# Reading a nanobody interface, substitution by substitution

Target, a SnoaL-like domain-containing protein from Mycobacteriales: MTANFHPEITLREADCLPYPGVFTGIKAFREDLLGKLLAGLDLEVEEREVLDAGNGIVVVRMCGQFTSKHTGRSVQMPMVEIYQVVDGKIVDVDIYYKDAAAISKLYWER

Starting nanobody, the first template, with residues numbered sequentially along the chain: QVQLQESGGGLVQAGGSLRLSCTTSGLTTDDYSISWFRQAPGEEREFVGAIDGEDGSTDYADSVKGRFTISRDNAKNTFYLQMNSLKTEDTAVYYCAAVIWGEDDRRVLRVYWGQGTQVTVSS

Nothing here was tested at the bench: the structures and the effects on binding are all computed predictions.

## Asp59Ser

Asp59 sits in CDR2 of the nanobody. What happens when this acidic residue becomes the small, neutral Ser?

Prediction: Computed binding stays about the same, and the template is kept. Asp59 packs against the target's Lys27 and Arg30 and forms a salt bridge with Arg30. Ser59 makes only light contact with Lys27 and Glu31. Hydrogen bonds from Asp52 to the target's Thr2 and from Ser57 to Arg30 also disappear. The likely inference is that the Asp59 salt bridge contributes little on its own in this template.

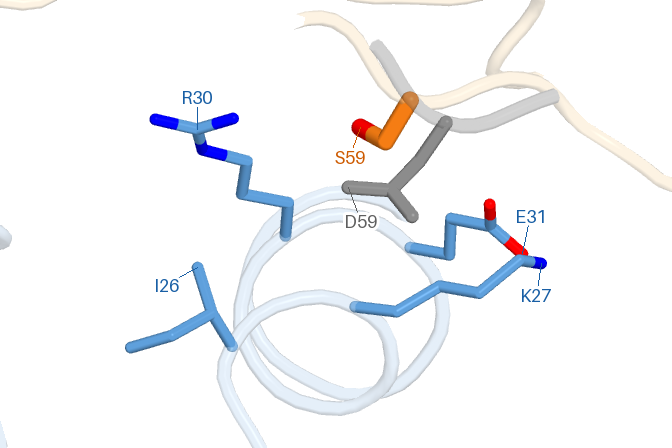
Asp59Ser beside the target's Ile26, Lys27, Arg30 and Glu31, with the old side chain gray, the new one orange and the target's residues blue. Throughout, dashed lines are the polar contacts of just the one model drawn; the description keeps to bonds found in a majority of the models.

## Leu109Asn

Leu109 lies in CDR3. How does the interface respond when this greasy side chain is exchanged for the polar amide of Asn?

Prediction: The candidate is predicted to bind far more weakly, so the template does not change. Leu109 packs on the target's Leu43 and Val45, and its backbone hydrogen-bonds with the backbone of Val45. With Asn109 the model does not settle on a trustworthy arrangement, so there are no new contacts to compare. A plausible reason is that a polar side chain suits these nonpolar neighbors badly.

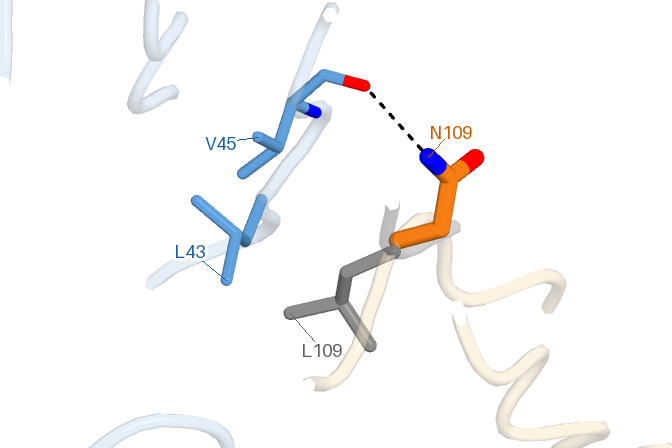
Leu109Asn near the target's Leu43 and Val45.

## Leu109Tyr

At the same CDR3 position, what if Leu109 becomes Tyr, which is large and aromatic but carries a hydroxyl group?

Prediction: This substitution is predicted to impair binding by a large margin, and Leu109 remains in the template. Once again the modelled complex is too uncertain for its contacts to be read, so what replaces the packing on the target's Leu43 and Val45 is unknown. The polar hydroxyl may be poorly suited to this nonpolar surface, though the extra size could matter too.

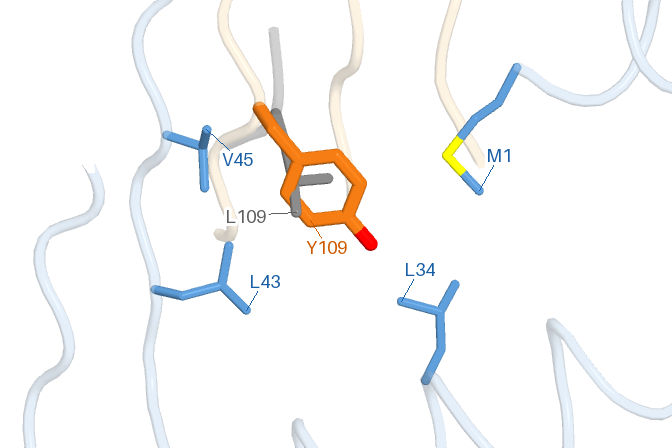
Leu109Tyr with the target's Met1, Leu34, Leu43 and Val45.

## Gly102Trp

Gly102 is in CDR3 and has no side chain to offer. What does the largest aromatic residue, Trp, do in its place?

Prediction: Computed binding goes up by a large margin, and the nanobody with Trp102 becomes the template. Gly102 has no steady contact with the target, whereas Trp102 packs on its Asn4, Phe5 and Ile90. Elsewhere, Glu54 now packs on the target's Ala3, and Arg107 adds a backbone hydrogen bond to Glu47 and packing on Met62. Hydrogen bonds from Asp31 to the backbone of Met1 and from Ser57 to Arg30 are lost. The gain probably reflects a broad aromatic surface where there was none.

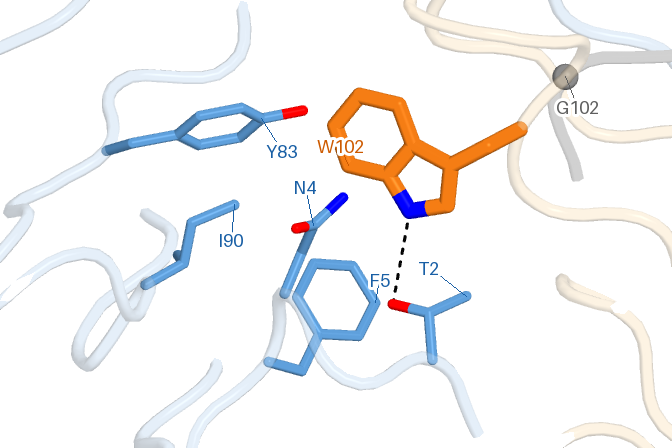
Gly102Trp with the target's Thr2, Asn4, Phe5, Tyr83 and Ile90.

## Arg110Val

Arg110, also in CDR3, is long and positively charged. What follows when it becomes the short, nonpolar Val?

Prediction: The candidate is predicted to bind more weakly, and the template is retained. Arg110 forms salt bridges with the target's Glu44 and Glu46, while Val110 only grazes Leu43 and Glu44. Glu54 also loses its packing on Ala3, as does Trp101 on Met1. Losing a positive charge beside two acidic residues is the likely cause.

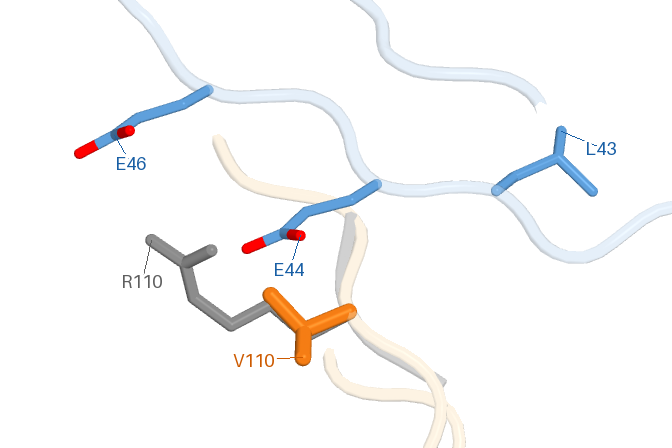
Arg110Val beside the target's Leu43, Glu44 and Glu46.

## Arg110Glu

What if Arg110 instead becomes Glu, reversing the charge rather than removing it?

Prediction: Computed binding goes down sharply, so Arg110 stays in the template. The salt bridges with the target's Glu44 and Glu46 vanish, leaving Glu110 in slight contact with Leu43. Asp31 regains a hydrogen bond to the backbone of Met1, but Glu54 no longer packs on Ala3. A negative charge is probably repelled by this acidic stretch of the target.

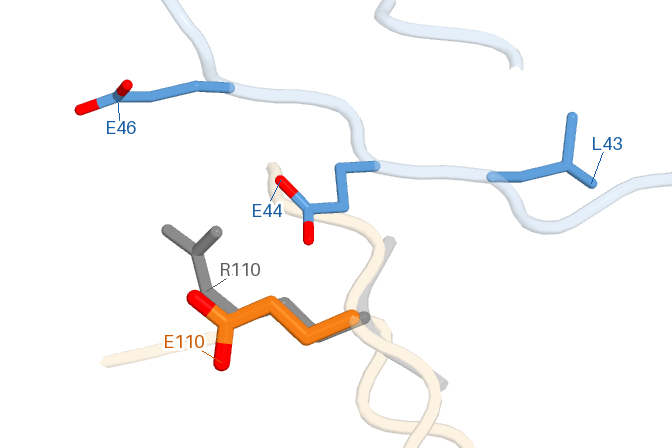
Arg110Glu beside the target's Leu43, Glu44 and Glu46.

## Arg107Tyr

Arg107 is another positively charged CDR3 residue. Can Tyr, aromatic and uncharged, stand in for it?

Prediction: Binding is predicted to weaken, and the template keeps Arg107. Arg107 reaches the target's Glu81 with a salt bridge and Tyr83 with a hydrogen bond, and it packs on Met62. Tyr107 still packs on Met62, adds Val45 and keeps the backbone hydrogen bonds to Glu47, but the links to Glu81 and Tyr83 are gone. Trp102 also loses its packing on Asn4 and Ile90, while Asp59 gains packing on Arg30 and Asp62 comes near the like-charged Glu31. The missing charge pairing with Glu81 is a reasonable explanation.

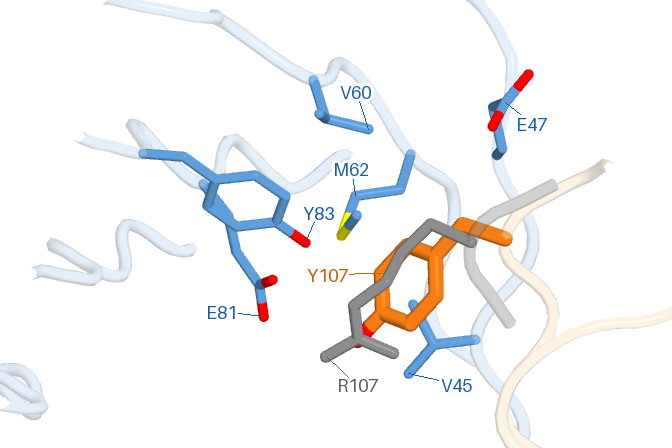
Arg107Tyr with the target's Val45, Glu47, Val60, Met62, Glu81 and Tyr83.

## Val111Tyr

Near the end of CDR3, Val111 is small and nonpolar. Does the much larger Tyr serve better or worse?

Prediction: This substitution is predicted to impair binding, and Val111 is kept. Val111 packs on the target's Leu38; Tyr111 covers both Leu38 and Leu43. Asp31 gains a hydrogen bond to the backbone of Ala3, while Glu54 loses its packing on that residue. The contacts at position 111 grow, so they do not explain the weaker prediction.

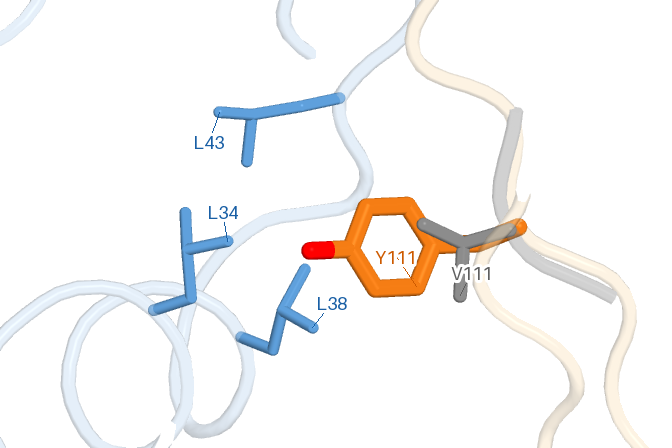
Val111Tyr with the target's Leu34, Leu38 and Leu43.

## Trp101Tyr

Trp101 is the CDR3 neighbor of Trp102. What changes when it becomes Tyr, a smaller aromatic residue?

Prediction: Almost nothing changes in computed binding, and the template stands. Trp101 packs on the target's Met1, Phe29 and Leu34. Tyr101 holds on to Met1 and Phe29 and exchanges Leu34 for Phe5. Around it, Asp31 hydrogen-bonds to the backbone of Met1, Asp59 packs on Arg30 and Val99 packs on Met1, while Trp102 loses Asn4 and Arg107 loses Met62. Either aromatic ring seems able to cover this nonpolar patch.

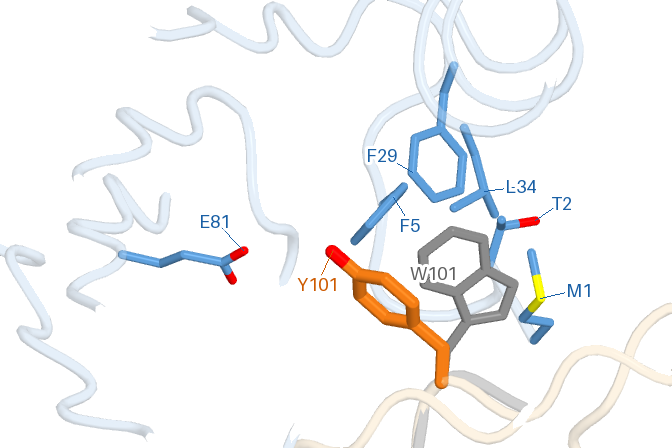
Trp101Tyr with the target's Met1, Thr2, Phe5, Phe29, Leu34 and Glu81.

## Val108Pro

Val108 lies in CDR3 between Arg107 and Leu109. What does Pro, with its rigid ring, do there?

Prediction: Computed binding drops by a large margin, and Val108 remains. In the template its contact with the target's Val45 is slight, so little side-chain packing is at stake. The Pro108 complex is not modelled with confidence, and its contacts cannot be judged. Pro restricts the backbone and lacks the usual backbone N–H, which may disturb a stretch whose neighbors hydrogen-bond through their backbones.

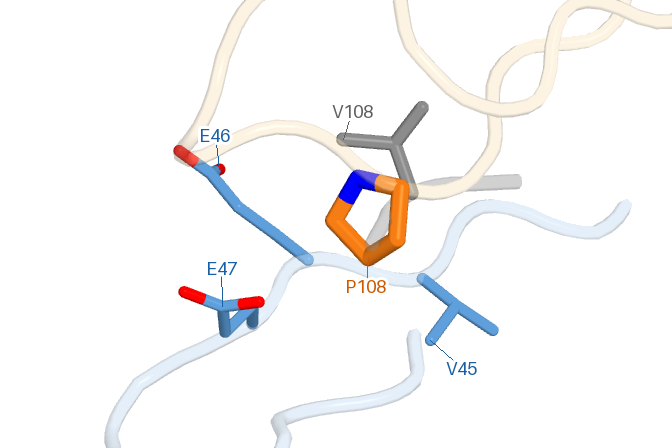
Val108Pro laid onto the earlier design's pose, with the target's Val45, Glu46 and Glu47.

## Ala50Arg

Ala50 is a small CDR2 residue. What is the effect of replacing it with the long, positively charged Arg?

Prediction: The candidate is predicted to bind much more weakly, so Ala50 stays. Ala50 lightly touches the target's Arg30, but Arg50 places a second positive charge close to it. The salt bridge between Asp59 and Arg30 is lost as well, along with Glu54's packing on Ala3. Repulsion between like charges is the simplest inference.

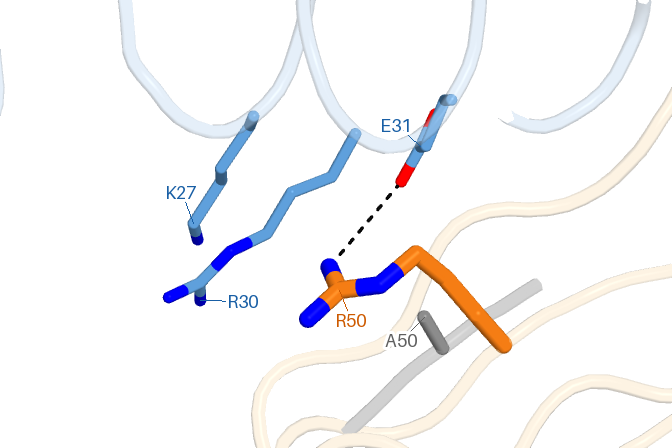
Ala50Arg with the target's Lys27, Arg30 and Glu31.

## Asp59Trp

Back in CDR2, now on the template with Trp102, what happens when Asp59 becomes the bulky aromatic Trp?

Prediction: Binding is predicted to be weaker, and Asp59 is retained. Asp59 packs on the target's Lys27 and pairs with Arg30, although it also lies near the like-charged Glu31. Trp59 packs on Lys27 and Arg30 but cannot form the salt bridge, and Glu54 leaves Ala3. Since Ser was tolerated here in the starting nanobody, the missing charge may not be the whole story; a large aromatic side chain may simply suit this charged patch poorly.

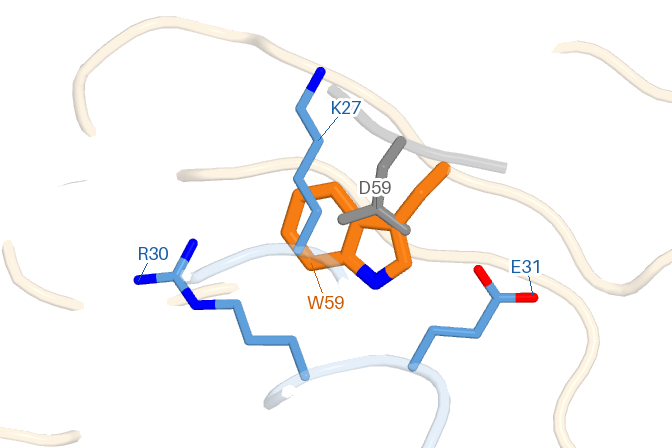
Asp59Trp with the target's Lys27, Arg30 and Glu31.

## Val108Met

Position 108 in CDR3 again: what if Val becomes Met, which is longer and more flexible but still nonpolar?

Prediction: Computed binding goes down, and the template is unchanged. Val108 has only slight contact with the target's Val45, while Met108 packs on Glu46. Other contacts appear too: Trp102 packs on Tyr83, and Arg110 packs on Glu44 and hydrogen-bonds to the backbone of Val45. With contacts gained and none seen to be lost elsewhere, the interface does not explain the weaker prediction.

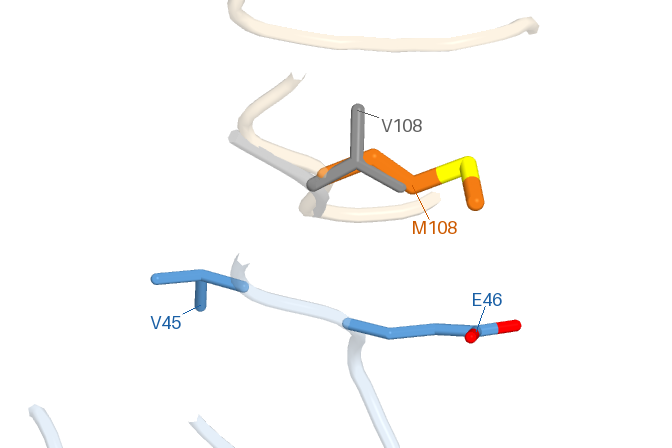
Val108Met beside the target's Val45 and Glu46.

## Val99Phe

Val99 sits at the start of CDR3. Does the larger, aromatic Phe make better use of this spot?

Prediction: The substitution is predicted to impair binding, and Val99 stays in place. Val99 lightly touches the target's Leu34 and Leu38, and Phe99 packs on both. Asp62 gains a salt bridge with Lys27, while Arg106 and Val108 pack on Glu46. Against that, Phe37 loses Leu38, Glu54 loses Ala3 and Asp59 loses its salt bridge with Arg30. The added bulk may displace neighboring contacts.

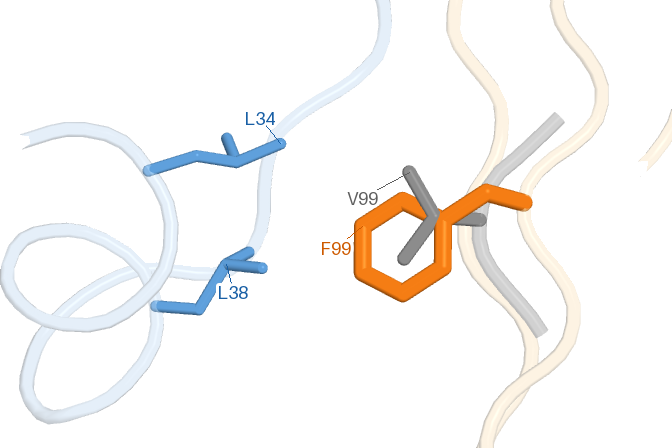
Val99Phe with the target's Leu34 and Leu38.

## Ser33Asp

Ser33 belongs to CDR1 and is small and neutral. What does a negative charge, in the form of Asp, do at this position?

Prediction: The candidate is predicted to bind more tightly, and the nanobody carrying Asp33 and Trp102 becomes the template. Ser33 has no steady contact with the target; Asp33 forms a salt bridge with its Arg30. Asp59 now packs on Arg30 too, and Asp62 pairs with Lys27. Packing of Glu54 on Ala3 and of Arg107 on Met62 is lost. The new pairing of opposite charges is the likely source of the gain.

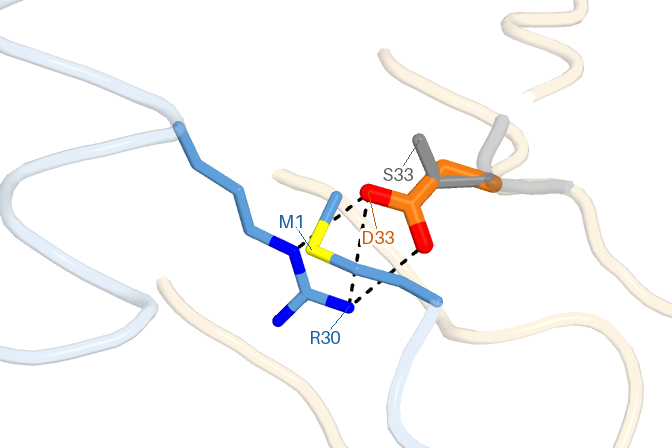
Ser33Asp beside the target's Met1 and Arg30.

## Leu109Phe

Leu109 in CDR3 comes up again, now on the template with Asp33 and Trp102. What does Phe do, being aromatic like Tyr but without the hydroxyl?

Prediction: Computed binding goes up, and Phe109 joins the template. Leu109 packs on the target's Leu43 and Val45; Phe109 covers those two and also Leu34 and Leu38, with the backbone hydrogen bond to Val45 intact. Asp33 and Val99 now pack on Met1, and Ser57 hydrogen-bonds to Arg30. Trp101 loses Leu34, and Arg106 loses its salt bridge with Glu46. A larger, fully nonpolar side chain probably suits this greasy surface.

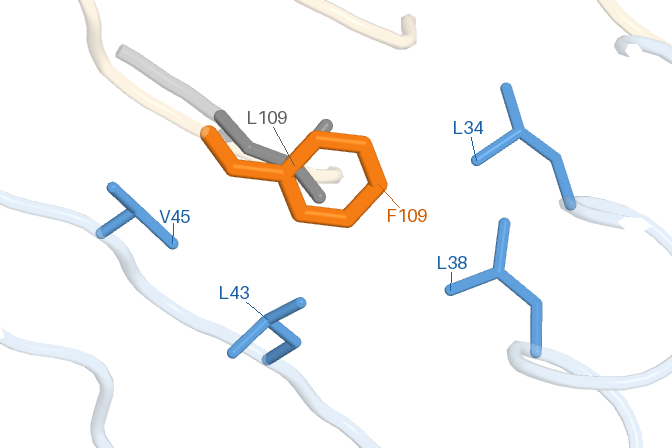
Leu109Phe with the target's Leu34, Leu38, Leu43 and Val45.

## Asp52Ser

Asp52 is a CDR2 residue. What happens when its acidic side chain is cut back to the small, neutral Ser?

Prediction: Binding is predicted to be far weaker, so Asp52 is kept. Its side chain hydrogen-bonds to the backbone of the target's Met1 and Thr2, whereas Ser52 has only slight contact with Met1 and Arg30. Asp31 and Asp33 lose their contacts with Met1, and Ser57 its hydrogen bond to Arg30. Gains appear in CDR3: Trp101 packs on Thr2, Trp102 on Asn4, and Arg106 pairs with Glu46. The shorter side chain probably holds the start of the target chain less well.

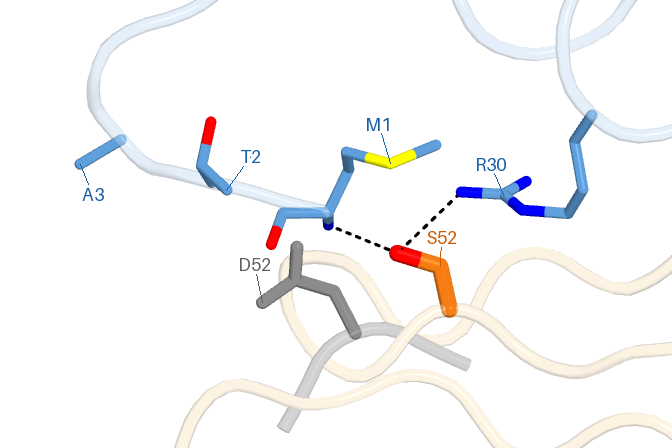
Asp52Ser with the target's Met1, Thr2, Ala3 and Arg30.

## Phe109Tyr

With Phe109 in the template, what is the effect of adding just a hydroxyl group by changing it to Tyr?

Prediction: The candidate is predicted to bind more weakly, and Phe109 remains. Tyr109 packs on the same target residues, Leu34, Leu38, Leu43 and Val45, and keeps the backbone hydrogen bond with Val45. Trp113 even gains a hydrogen bond to Asp42. The listed contacts therefore do not account for the drop; a polar hydroxyl among nonpolar neighbors is a possible reason.

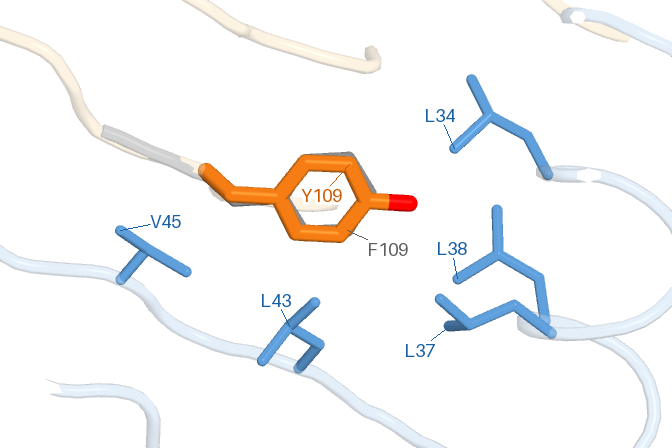
Phe109Tyr with the target's Leu34, Leu37, Leu38, Leu43 and Val45.

## Arg110Leu

In CDR3, what if Arg110 becomes Leu, nonpolar like Val but larger?

Prediction: Computed binding falls, and the template retains Arg110. Arg110 pairs with the target's Glu46 and hydrogen-bonds to the backbone of Val45; Leu110 packs on Glu44 instead. Trp102 gains packing on Asn4 and Phe5, and Asp33 hydrogen-bonds to the backbone of Met1. Asp31 loses its own bond there, Ser57 its hydrogen bond to Arg30, and Asp59 its packing on Arg30. As with Val, the extra nonpolar contact probably does not replace the lost charge.

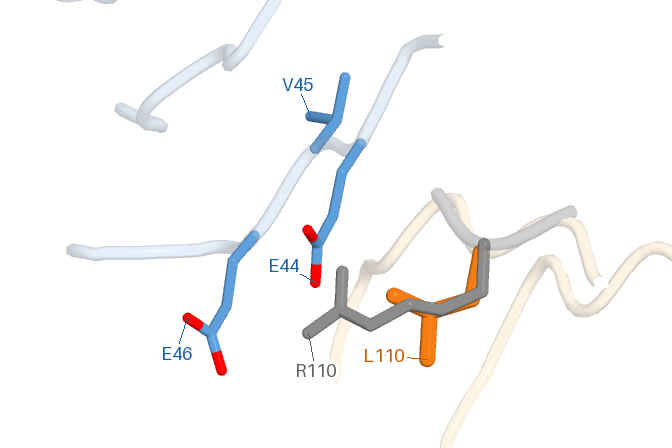
Arg110Leu beside the target's Glu44, Val45 and Glu46.

## The best nanobody and what this target wants

The overall best candidate combines Ser33Asp/Gly102Trp/Leu109Phe and is predicted to bind far more tightly than the starting nanobody: QVQLQESGGGLVQAGGSLRLSCTTSGLTTDDYDISWFRQAPGEEREFVGAIDGEDGSTDYADSVKGRFTISRDNAKNTFYLQMNSLKTEDTAVYYCAAVIWWEDDRRVFRVYWGQGTQVTVSS

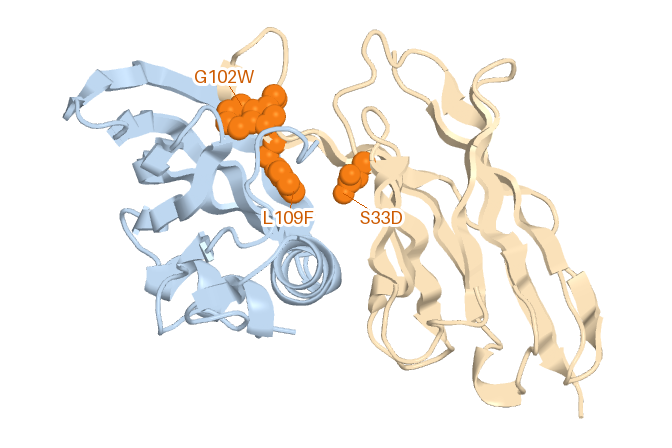
The whole final complex, with the target pale blue, the binder pale orange and the side chains that differ from the start shown as orange spheres.

The predictions favor matching each part of the target with its own kind of chemistry. Around the target's Arg30, they favor negative charge at position 33 and a small residue at position 50, where an added Arg is strongly disfavored. Position 59 is more forgiving: Ser was as good as Asp in the starting nanobody, but Trp was worse in a later template.

At the start of the target chain, Asp52 looks important for holding the backbone of Met1 and Thr2. Some doubt remains about each individual bond, because the Asp59Ser model lost the one to Thr2 without a predicted penalty.

In CDR3, the nonpolar surface formed by Leu34, Leu38, Leu43 and Val45 calls for Phe at position 109. Leu is predicted to be weaker, and polar Asn or hydroxyl-bearing Tyr is disfavored. Trp102 gives the largest predicted gain by adding aromatic surface, with Tyr83 and Ile90 as its partners in the best model. Position 101 accepts either Trp or Tyr.

The acidic side of the target wants positive charge: Arg107 for Glu81, and Arg110 for Glu44 and Glu46. At position 110, nonpolar replacements weaken predicted binding, and the acidic Glu does so severely.

Val is the best choice tried at positions 99, 108 and 111. Phe99, Met108 and Tyr111 all gained contacts yet were predicted to bind more weakly, and Pro108 fared far worse. More contact is therefore not a reliable guide by itself. For this target, the predictions favor nonpolar bulk at 109, aromatic surface at 101 and 102, and opposite charges facing Arg30 and the glutamates, while avoiding like charges, polar groups at 109 and extra bulk where Val already fits.